Designing a minibinder against a Methanoregula anti-sigma-factor antagonist

The binder covers a surface of this target where short helical stretches meet loops. Aromatic rings and other hydrophobic side chains lie there among serines, a threonine and an aspartate.

The target sequence is: MEISQTVSQGIIIVTPAGWLDTASSEEFLKYCTALPKAPVILDLSGLSYVSSIGLRALLQFGKEQRQRGADVVIAGSKGFVHSVLRMSGFDQLFLMYSSAADAIQAIAGPATKVPDA

The starting binder, a helical protein of 92 residues, is: MSFIEQLKKYSKEFDKLVKEIEKLDKEHPSEDVKDIKDQLKEARKMLKKAIKEAEKNGEKDKKALKKLVKKFKEASQFFKKLIKKLKKKAKQ

None of these binders has been made or tested, so every structure and outcome is a computed prediction. The binder's second and third helices face the target, covering the region from Trp19 and Thr22 across Tyr49 to Phe80 and Met87. Each step substitutes residues in the best design so far and is compared with it.

Is K85I predicted to impair binding? No, it improves predicted binding. Lys85, on the binder's third helix, touches the target's Met87 and hydrogen-bonds to its backbone. Isoleucine gives up that bond but keeps the packing, and a nonpolar side chain probably suits the methionine better. K85I is carried forward.

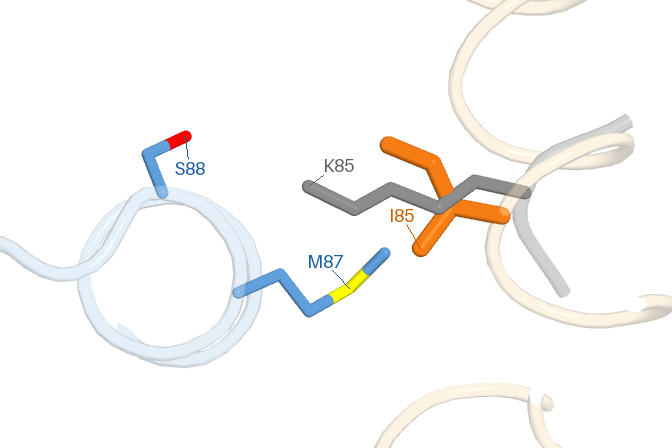
K85I beside the target's Met87 and Ser88, with the old side chain gray, the new one orange and target residues blue. Throughout, dashed lines are the polar contacts of just the one model drawn; the text follows the consensus of the predictions, so the two can differ.

Does I36W weaken the modelled interaction? Yes, greatly. Ile36, on the binder's second helix, rests against the target's Phe80 and Met87. With tryptophan, no reliable bound arrangement emerges, perhaps because the large ring cannot fit there. Isoleucine stays.

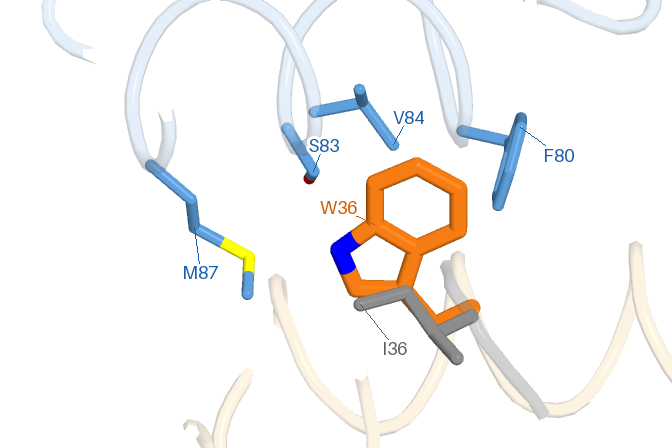
I36W laid onto the earlier design's pose, with the target's Phe80, Ser83, Val84 and Met87.

Is D35N+E74L+L82E expected to harm or help the complex? It is very harmful, leaving the binder's position uncertain, and is dropped. Beforehand, the binder's Asp35 and Glu74 hydrogen-bond to the target's Ser83 and Thr22 respectively, while its Leu82 sits against Phe80 and Val84. Removing a polar partner or placing a charge on that hydrophobic patch could be costly, but this step cannot separate the causes.

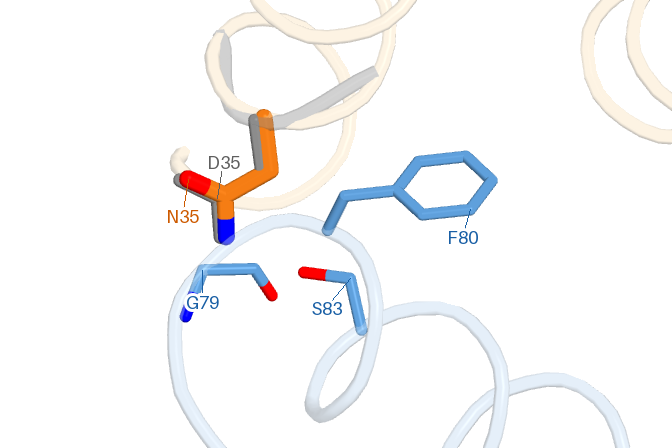
D35N laid onto the earlier design's pose, near the target's Gly79, Phe80 and Ser83.

Is predicted binding diminished in the E74Q variant? Yes, sharply. Glutamine keeps the hydrogen bond to the target's Thr22, though the binder's Ala75 loses contact with Trp19 and its Phe78 with Tyr49. The charge may help seat the third helix, but the contacts do not fully explain so large a loss. Glutamate stays.

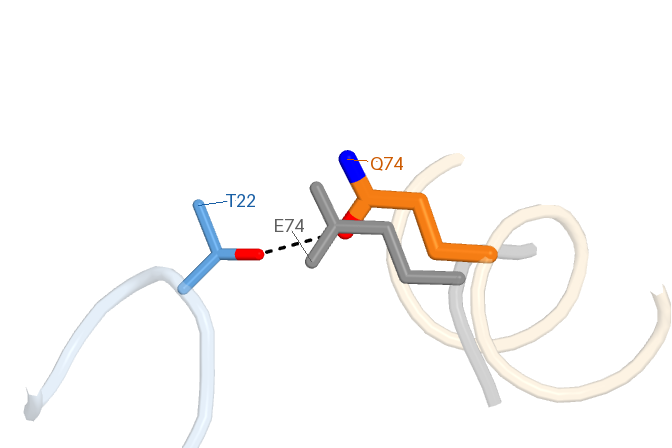
E74Q next to the target's Thr22.

Would the binder be expected to bind better or worse after Q39R+E74P+F79L? Far worse, with no convincing bound structure. The binder's Gln39 and Phe79 previously both touch the target's Phe80, and Phe79 also reaches Tyr49. Proline cannot make Glu74's side-chain hydrogen bond and tends to disrupt helices, so it is a plausible but unproven cause. All three substitutions are discarded.

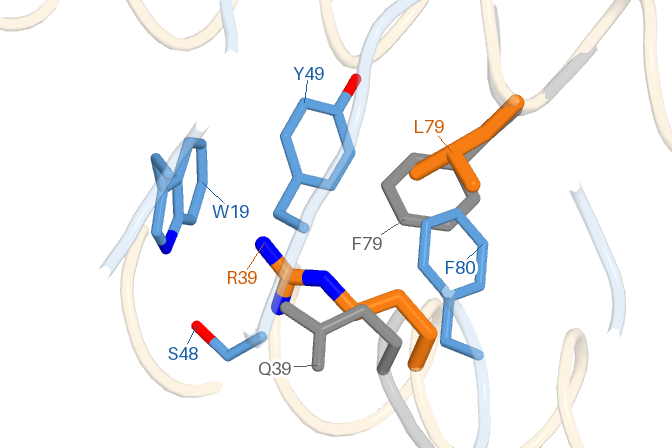
Q39R and F79L with the target's Trp19, Ser48, Tyr49 and Phe80.

Does F78L impair binding in the prediction? Yes, severely. The binder's Phe78 spans the target's Tyr49, Ser51, Ser52 and Val84, whereas leucine reaches only Tyr49. Hydrophobicity alone seems insufficient where a broad ring bridges separate parts of the surface. Phenylalanine is kept.

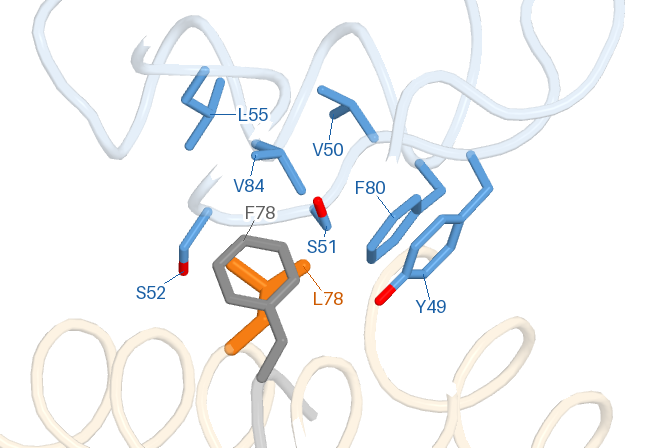
F78L among the target's Tyr49, Val50, Ser51, Ser52, Leu55, Phe80 and Val84.

Does F79M weaken the computed interaction? No, it is essentially unaffected. Methionine lies against the target's Tyr49 and Phe80 just as phenylalanine does, suggesting that a flexible hydrophobic chain can stand in for this ring. With no clear gain, it is not adopted.

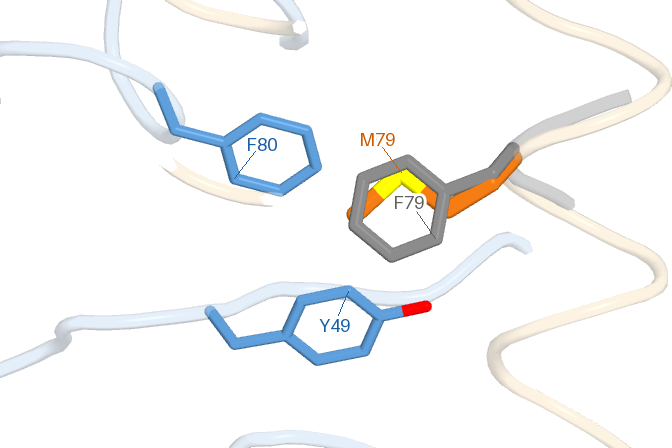
F79M beside the target's Tyr49 and Phe80.

Is K70I harmful or helpful to the modelled complex? Neither; it is roughly neutral. Lys70, on the binder's third helix, only grazes the target's Thr22, and isoleucine makes no lasting contact. Little is lost or gained, and lysine remains.

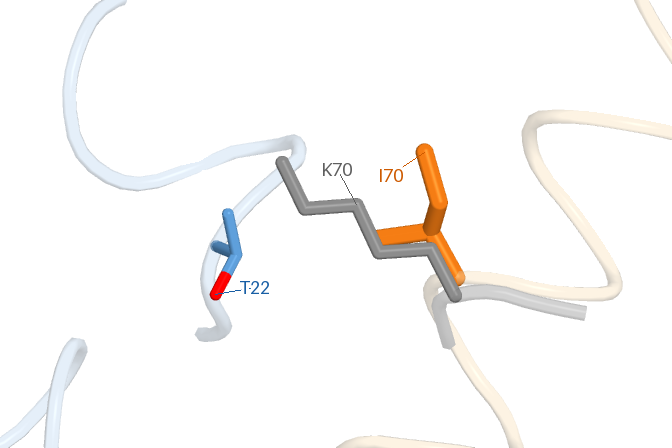
K70I near the target's Thr22.

Is predicted binding diminished in the D35N variant? No, it is enhanced. Like aspartate, asparagine at this second-helix position touches the target's Gly79 and hydrogen-bonds to Ser83, but it adds a bond to the Gly79 backbone. Its amide can donate hydrogen bonds, which a charged carboxylate cannot, and that likely explains the gain. D35N is carried forward, and the earlier loss in combination now points toward E74L, L82E or both.

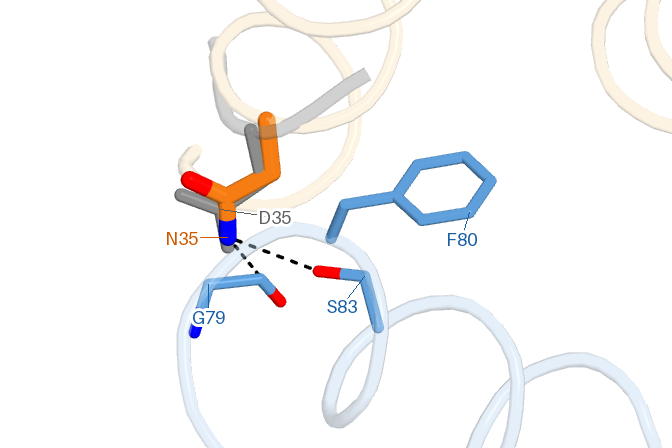
D35N with the target's Gly79, Phe80 and Ser83.

Should the binder bind better or worse after N35D+I36V+K70H? Much worse, according to the prediction. Restoring aspartate removes the bond to the target's Gly79 backbone, valine keeps Phe80 but falls short of Met87, and histidine finds no stable partner. Undoing a helpful substitution probably contributes, though the individual shares are unknown. The set is rejected.

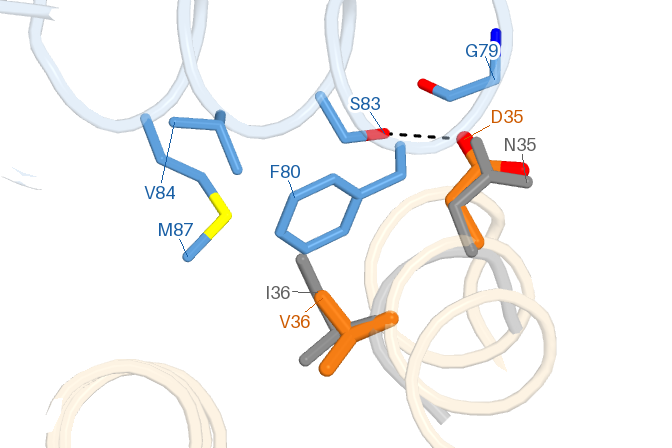
N35D and I36V near the target's Gly79, Phe80, Ser83, Val84 and Met87.

Is E74D+A75R+F78V expected to impair binding? Yes, binding is impaired. The shorter aspartate loses the hydrogen bond to the target's Thr22. Valine retains only Ser51, giving up Ser52, Leu55 and Val84. Arginine leans on Tyr49, but the binder's Phe79 loses that contact. The loss fits the earlier sensitivity of positions 74 and 78, without isolating either, and nothing is kept.

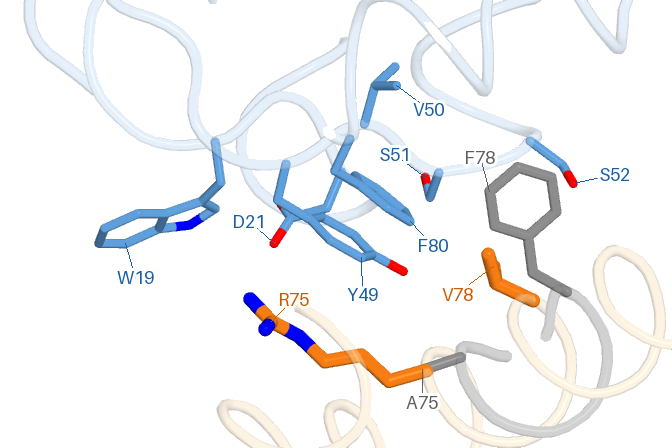
F78V and A75R with the target's Trp19, Asp21, Tyr49, Val50, Ser51, Ser52 and Phe80.

Does K56A+K70F+K89R weaken the predicted interaction? No, the interaction tightens. Phe70 settles against the target's Thr22, which lysine only brushed, and Arg89 newly reaches Met87. Position 56 stays out of contact. The binder's Lys71 also gains a salt bridge to the target's Asp21, while its Glu74 bonds to the Thr22 backbone despite lying near Asp21's like charge. Extra packing at both edges of the interface may be responsible, but no single substitution can be credited. All three are carried forward.

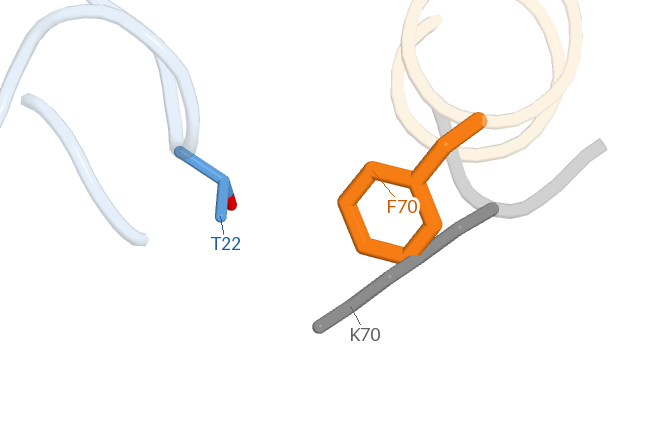
K70F beside the target's Thr22.

Is Q39G predicted to be harmful or helpful? Neither, as the result is about the same. The binder's Gln39 lies against the target's Phe80, which glycine hardly touches. That contact apparently contributes little, but removing it brings no advantage, so glutamine stays.

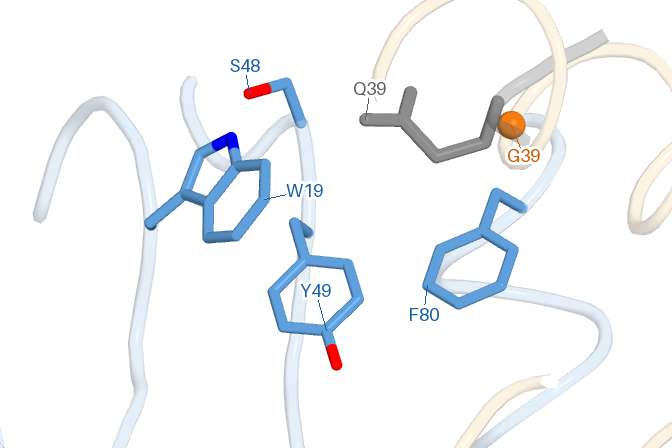
Q39G with the target's Trp19, Ser48, Tyr49 and Phe80.

Is computed binding diminished in the I36V variant? No, it is about unchanged. Valine still meets the target's Phe80, although both it and the binder's Asp32 lose contact with Met87. This position seems to tolerate slight shrinking much better than a large increase in bulk. Isoleucine is retained.

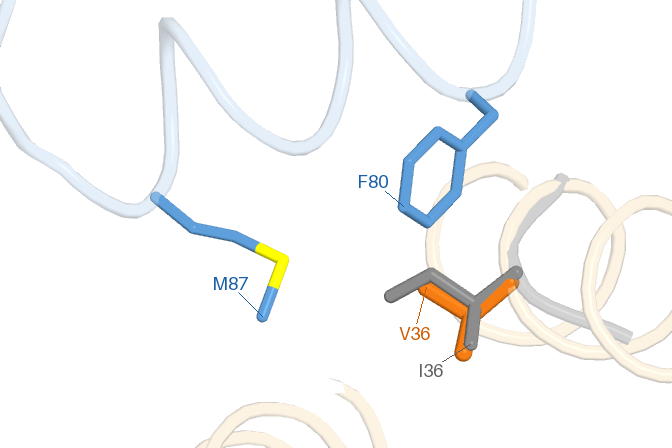
I36V near the target's Phe80 and Met87.

Would predicted binding be better or worse after K9M+K16R+I36V? Worse. Valine again loses the target's Met87, and the binder's Ala43 and Ala75 lose contact with Trp19. Positions 9 and 16, on the first helix, have no lasting target contact before or after. Since I36V alone is neutral, those substitutions may act indirectly or in combination with it, though the contacts do not show how. The set is dropped.

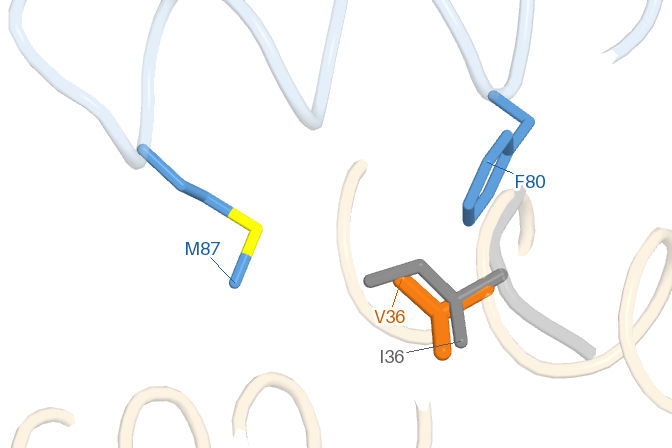
I36V with the target's Phe80 and Met87.

Does M46Q impair modelled binding? Yes, it does. Met46, on the binder's second helix, rests on the target's Trp19, whereas glutamine scarcely reaches it. The salt bridge from the binder's Lys71 to Asp21 also disappears. A polar amide is probably a poorer partner for the tryptophan ring, and methionine stays.

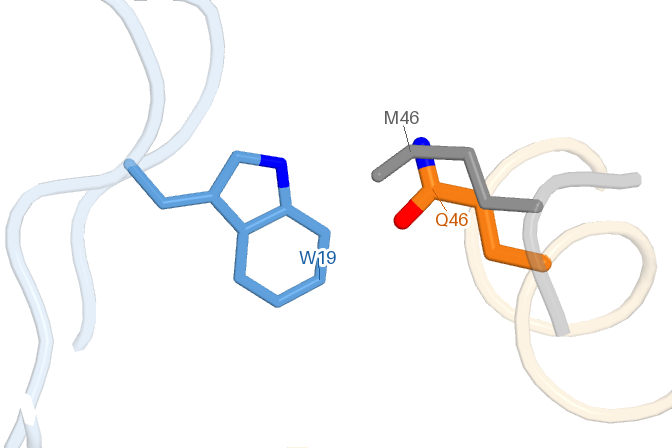
M46Q beside the target's Trp19.

The best design overall carries D35N+K56A+K70F+K85I+K89R. It is predicted to bind far better than the starting binder, with a confidently modelled interface.

Its sequence is: MSFIEQLKKYSKEFDKLVKEIEKLDKEHPSEDVKNIKDQLKEARKMLKKAIKEAEANGEKDKKALKKLVFKFKEASQFFKKLIKILKKRAKQ

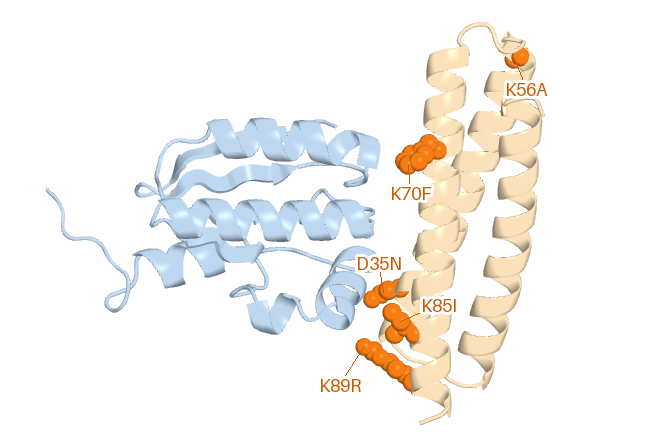
The whole final complex, with the target pale blue, the binder pale orange and side chains that differ from the start as orange spheres.

For this target, the predictions favor a hydrophobic center with well-placed polar partners around it. Binder position 78 wants a broad ring across the target's Tyr49, Ser51, Ser52 and Val84. Around Phe80, they favor isoleucine or valine at 36 and phenylalanine or methionine at 79, with Leu82 alongside, while Gln39 appears dispensable. Methionine at 46 suits Trp19, and isoleucine at 85 suits Met87.

Among the polar positions, the predictions favor asparagine at 35 for the target's Gly79 and Ser83, and glutamate at 74 for Thr22. Phe70 and Arg89 extend the interface, though their support comes only as a group with Ala56. They argue against tryptophan at 36, a smaller side chain at 78 and glutamine at 46, and every variant that replaces Glu74 fares worse.